Interviewer: What is the target, and where does the binder sit?

Designer: It is a TerD family protein from Nocardia. The site combines a hydrophobic patch, formed by strands and a helix, with a rim of acidic residues and histidines.

Interviewer: The target sequence is: MSVPLLDGDGAPLDCVEWALGWDSLESALGVEVDPGVAVANRFDVNLAALMFSGEQLVDVVFHEHLMSADGAVRHTGDNLTGEGVGANEHILVDLSRISDAVTSIFFTATSYTAMPFTEIPNSYCRVTDPTTLLDIARYTLTGSSDTAFVVGKLTRTPVEWVFAGIGVGAPATHVAEMVPYLAPYLP

The starting design, a 66-residue minibinder, is: MDSGEYYEAFKAMSTEELEEEYEELQEILEEDKENGELSDKDEYFLTMQILTAVLILMDREKEAKQ

How do they meet?

Designer: The binder's third helix lays Tyr44, Met48, Leu51 and Leu55 across the site. Its second helix reaches target Thr173, His174 and Glu177, and its first touches target Gln56. All structures and binding changes here come from a model's predictions of each variant's interface, not from measurement.

Interviewer: What does Lys33→Arg + Asp40→Arg do?

Designer: It outperforms the start in silico and becomes the working design. On the second helix, Arg33 keeps lysine's hydrogen bond to target Thr173 and salt bridge to Glu177, adding hydrogen bonds to the Tyr112 and Thr173 backbones and packing against both residues and His174. On the third, Arg40 turns a like-charge encounter with target Glu64 into a salt bridge. Either substitution could account for the gain.

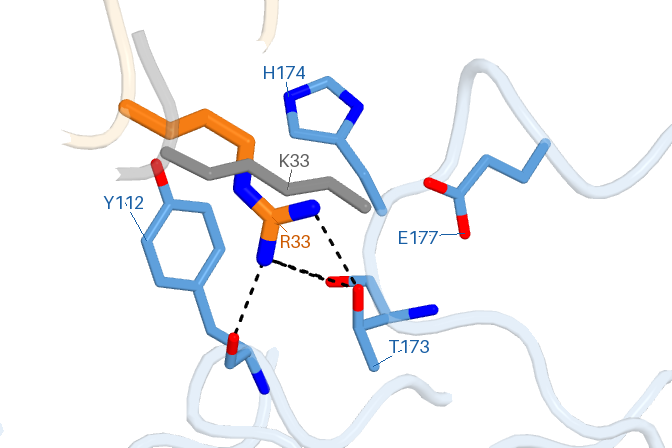
Lys33→Arg beside target Tyr112, Thr173, His174 and Glu177, with the old side chain gray, the new one orange and target residues blue. Only one of the repeated predictions is pictured each time, with dashes for its possible hydrogen bonds; only those that persist from model to model count as bonds in the text.

Interviewer: And Arg33→Phe + Leu51→Ile?

Designer: The calculation disfavors it. Phe33 keeps only packing against target Tyr112, since its ring cannot supply arginine's hydrogen bonds or charge. Ile51 still meets target Leu57, Ala176 and Val179 but loses Leu50 and Val60, perhaps because it branches closer to the backbone.

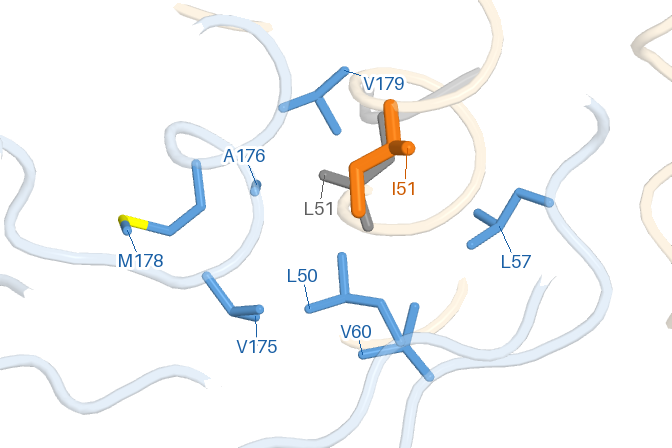
Leu51→Ile among target Leu50, Leu57, Val60, Ala176 and Val179.

Interviewer: How does Tyr7→Phe fare?

Designer: About level with the working design, so it is not kept. This first-helix residue loses its steady contact with target Gln56, which suggests that contact contributes little.

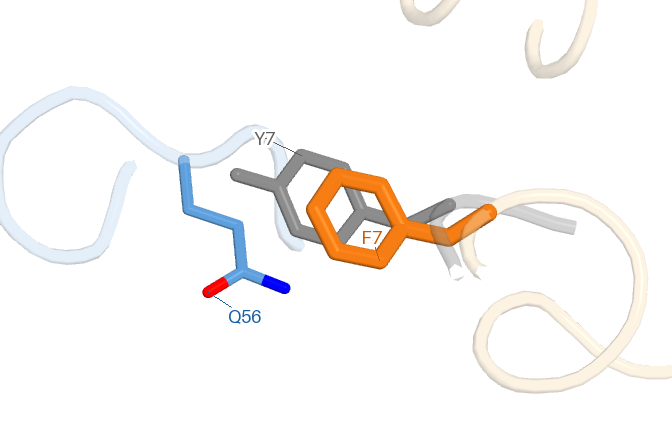
Tyr7→Phe beside target Gln56.

Interviewer: What about Ser3→Val + Tyr44→Met?

Designer: This candidate underperforms badly in silico. Ser3 only grazes target Leu57 and Val58, while Tyr44 hydrogen-bonds to target Asp59 and rests against Val60 and His65. With both replaced, the binder cannot be placed reliably, so its new contacts are unknown.

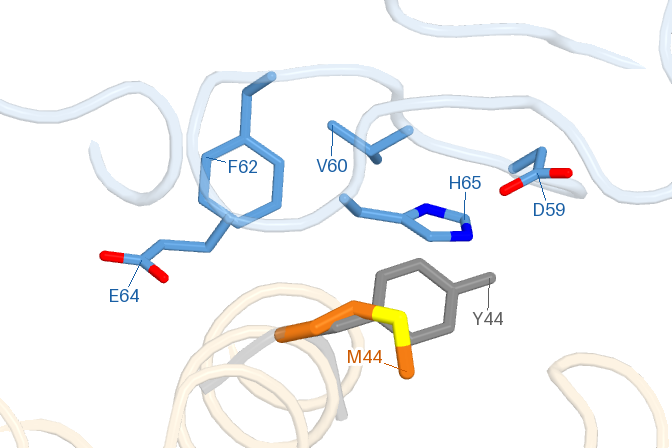
Tyr44→Met with target Asp59, Val60, Phe62 and His65.

Interviewer: And Tyr44→Phe alone?

Designer: It is strongly disfavored by the calculation. The ring still meets target His65 and trades Val60 for Phe62, but the hydrogen bond to target Asp59 is gone. As only a hydroxyl is removed, that bond appears central to predicted binding.

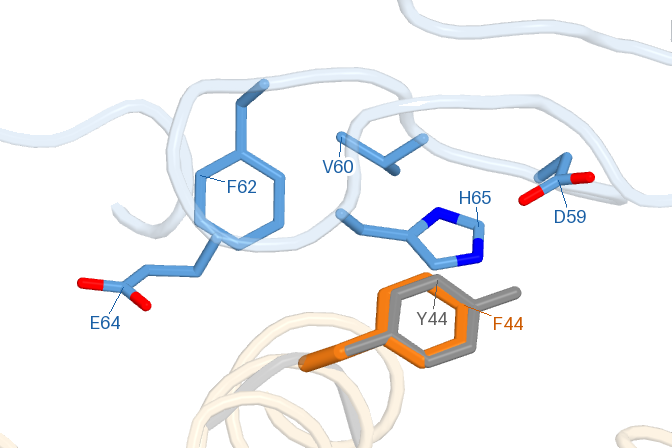
Tyr44→Phe with target Asp59, Val60, Phe62 and His65.

Interviewer: What comes of Tyr44→Ser + Leu51→Trp?

Designer: It underperforms by a wide margin in silico, with no trustworthy placement of the binder. Serine is probably too short to reach target Asp59, and tryptophan may overfill leucine's space between target Leu57 and Val179, but their effects cannot be separated.

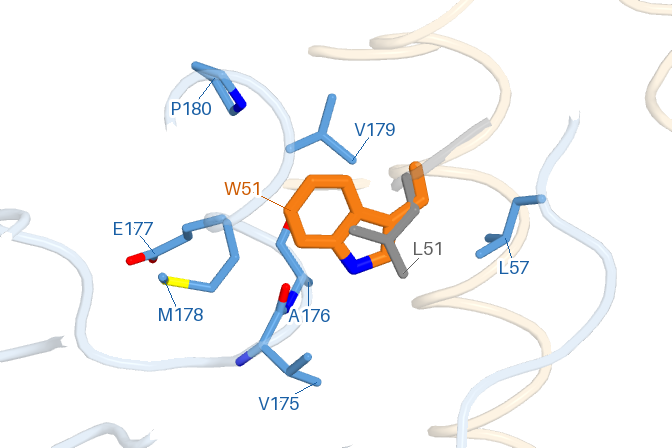
Leu51→Trp, laid onto the working design's pose, near target Leu57, Ala176, Val179 and Pro180.

Interviewer: How about Arg33→Ile + Met58→Val?

Designer: The calculation heavily disfavors the pair. Ile33 touches target Tyr112 and His174 but makes none of arginine's polar contacts. Late in the third helix, Met58 lies against target Val179, Pro180 and Ala183, whereas the shorter valine only brushes Ala183. Binder Tyr7 also leaves target Gln56.

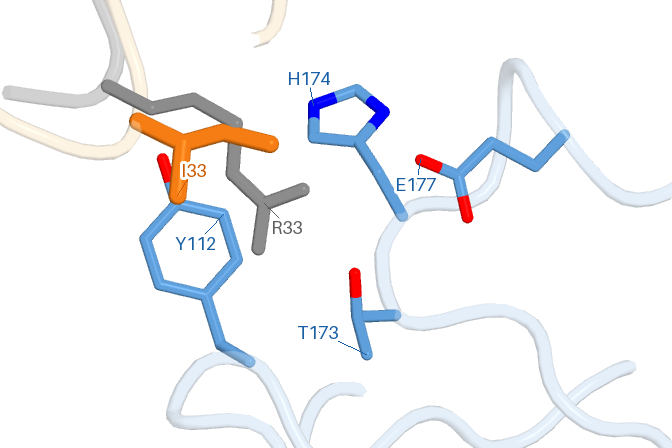
Arg33→Ile beside target Tyr112, Thr173, His174 and Glu177.

Interviewer: What does Met48→Leu + Thr52→Ala give?

Designer: A candidate that greatly underperforms in silico. Leu48 meets target Leu57, Asp59 and Val60 just as methionine does, and Ala52, a turn further along, gives up only a faint touch on Leu57. The contacts do not explain so large a drop.

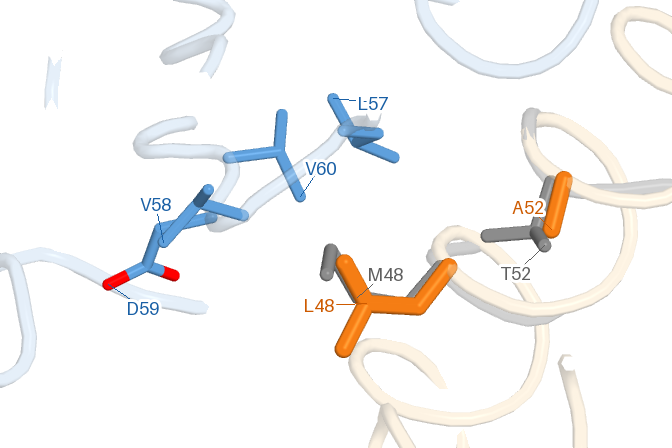
Met48→Leu + Thr52→Ala with target Leu57, Val58, Asp59 and Val60.

Interviewer: And Tyr7→Glu + Asp59→Glu on the binder?

Designer: The calculation has no real preference, so neither is adopted. Glu7 only skims target Gln56, where tyrosine packs, and Glu59, late in the third helix, still holds a negative charge near target Glu55.

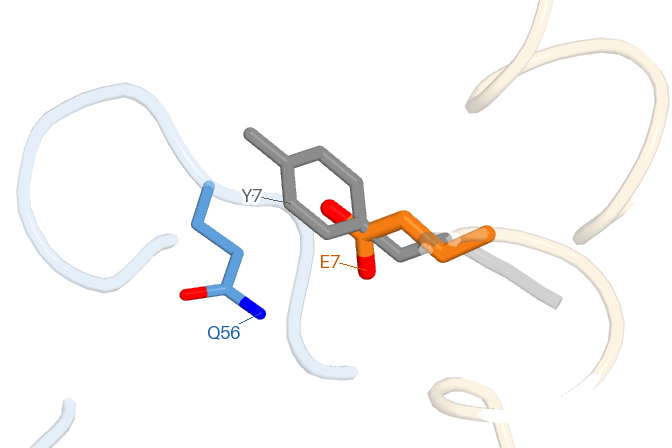
Tyr7→Glu beside target Gln56.

Interviewer: What happens with Arg40→Leu + Asp59→Ala?

Designer: It underperforms in silico. Leu40 still rests on target Glu64 but cannot form the salt bridge, and binder Glu43 loses its hydrogen bond to target His174. Ala59 removes the like charge near target Glu55, but any relief seems insufficient to compensate.

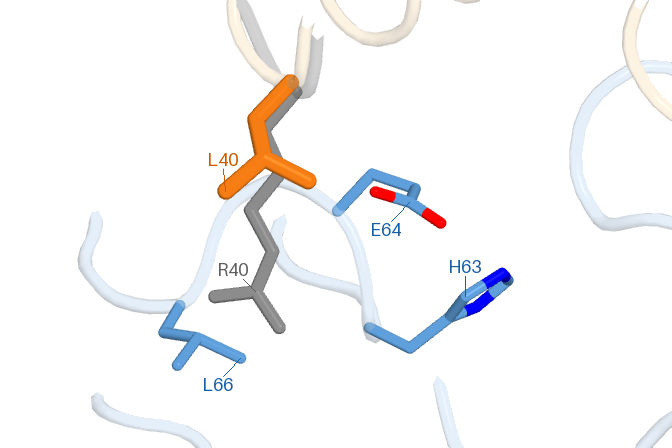
Arg40→Leu near target His63, Glu64 and Leu66.

Interviewer: How does Tyr7→Asn + Leu29→Lys compare?

Designer: It comes out roughly even, and the working design stands. Asn7 keeps the contact with target Gln56. On the second helix, Lys29 retains target His174 and adds Ala176 and a salt bridge to Glu177, while binder Ser3 gains a hydrogen bond to the backbone of target Val58. However, binder Arg33 loses part of its hold on target Thr173 and its packing on His174, so gains and losses may cancel.

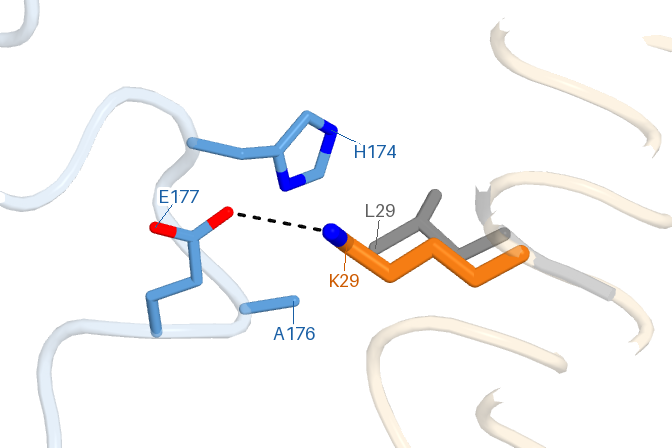
Leu29→Lys beside target His174, Ala176 and Glu177.

Interviewer: And Glu43→Met + Tyr44→Phe?

Designer: This is sharply disfavored by the calculation. Met43 stays against target Glu64 without the like charge, but loses the hydrogen bond to His174. Phe44 retains only target His65, and binder Arg33 sheds some contacts. Since Tyr44→Phe alone causes a large drop, it could be enough to explain this one.

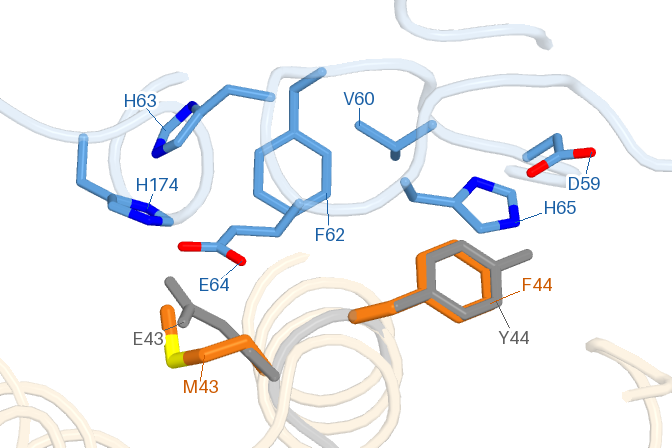
Glu43→Met + Tyr44→Phe with target Asp59, Glu64, His65 and His174.

Interviewer: What about Leu29→Gln + Arg40→Lys?

Designer: In silico, it underperforms severely. Gln29 hardly reaches target His174, where leucine packs. Lys40 keeps the salt bridge to target Glu64 but not the packing, and binder Arg33 and Glu43 both lose contact with target His174. Preserving the charge at position 40 does not rescue this pair.

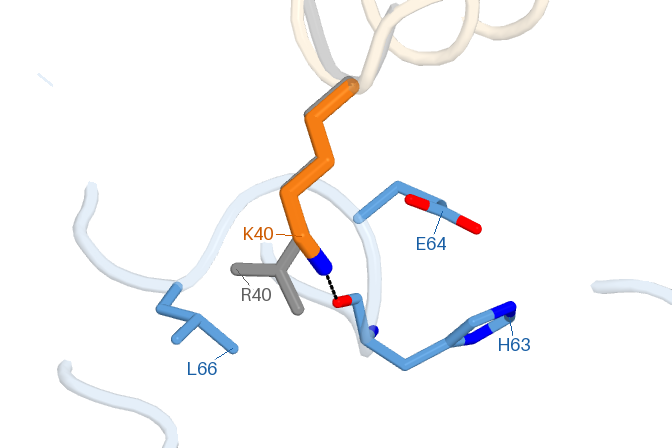
Arg40→Lys near target His63, Glu64 and Leu66.

Interviewer: How does Glu43→Ala do?

Designer: The calculation favors it, and it joins Arg33 and Arg40 in the working design. Alanine still touches target Glu64 but no longer sets one carboxylate beside another. That relief probably outweighs both the lost hydrogen bond to target His174 and a new like-charge approach of binder Asp32 to target Glu64.

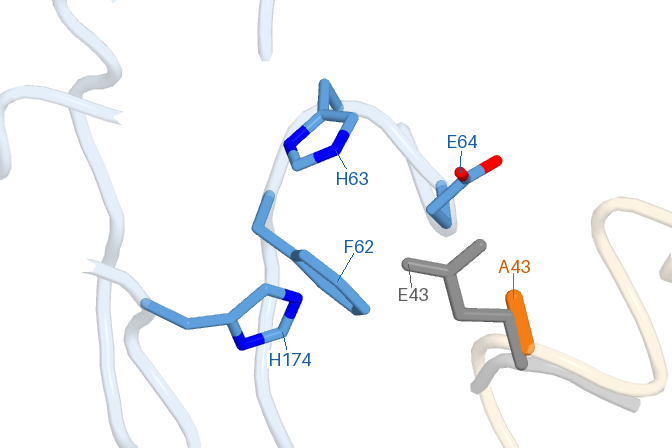
Glu43→Ala with target Phe62, His63, Glu64 and His174.

Interviewer: What does Tyr7→Phe do on this background?

Designer: The computed result is essentially unchanged, and tyrosine stays. Either ring only grazes target Gln56. Binder Tyr44 loses a contact with target Phe62, at no evident cost.

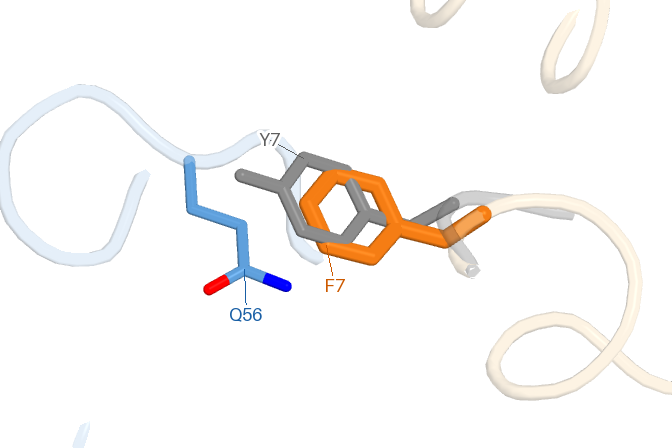
Tyr7→Phe next to target Gln56.

Interviewer: And Tyr7→Gln + Leu29→Met?

Designer: It performs on a par in silico and is not carried forward. Gln7 packs against and hydrogen-bonds to target Gln56, and Met29 adds target Ala176 to the existing His174 contact. Extra contacts at these edges need not improve predicted binding.

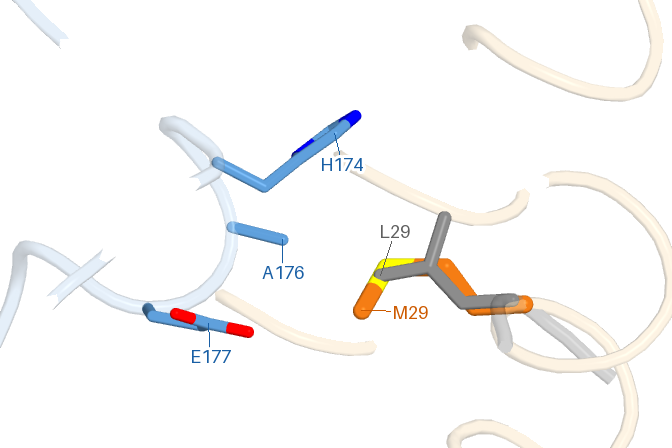
Leu29→Met beside target His174, Ala176 and Glu177.

Interviewer: What comes of Ser3→Ala + Met48→Leu?

Designer: It outperforms the working design in silico, and both substitutions are kept. Ala3 settles against target Leu57 and Val58, which serine only brushes. Leu48 keeps target Asp59 and Val60 but leaves Leu57; binder Tyr44 and Met58 lose target Phe62 and Ala183, respectively. Alanine may suit that hydrophobic strand better, though neither substitution is isolated. The earlier drop with Leu48 may therefore reflect Thr52→Ala or the different background.

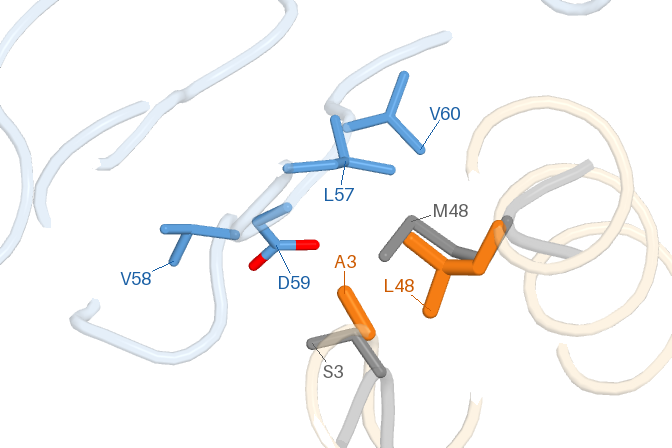
Ser3→Ala + Met48→Leu with target Leu57, Val58, Asp59 and Val60.

Interviewer: Which design is best overall?

Designer: The one carrying Ser3→Ala + Lys33→Arg + Asp40→Arg + Glu43→Ala + Met48→Leu. It far outperforms the start in silico, and its interface is confidently predicted.

Its sequence is: MDAGEYYEAFKAMSTEELEEEYEELQEILEEDRENGELSRKDAYFLTLQILTAVLILMDREKEAKQ

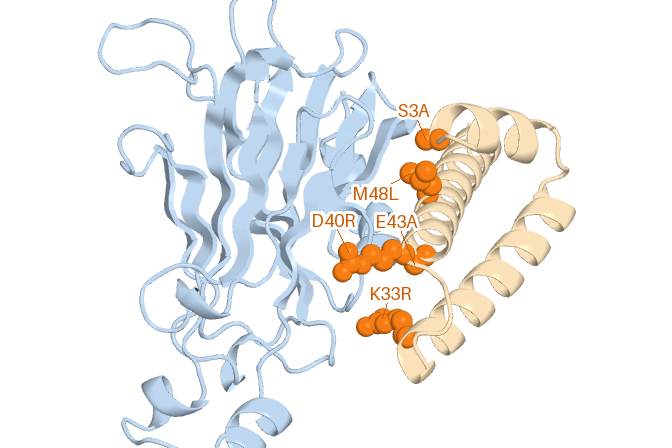
The final complex, with the target pale blue, the binder pale orange and side chains that differ from the start as orange spheres.

Interviewer: So what does this target want from a binder?

Designer: The predictions favor a hydrophobic helix face, with binder Leu48, Leu51, Val54, Leu55 and Met58 covering the patch around target Leu57, Val60, Val179 and Pro180. The clearest preference is for tyrosine at binder position 44, its hydroxyl reaching target Asp59. Every candidate replacing it is strongly disfavored.

At the acidic rim, they favor arginine at position 33, for target Glu177 and the nearby loop backbones, and arginine at 40 with a small, uncharged residue at 43, both facing target Glu64. Arg40 packs there without a salt bridge in the final model, so its value may include shape as well as charge. Alanine suits position 3 alongside Leu48, while position 7 tolerates varied side chains.

They argue against acids at binder positions 40 and 43. Hydrophobic replacements for the arginines, reshaping Leu51, and shortening Thr52 or Met58 also look best avoided, though that evidence comes only from paired substitutions.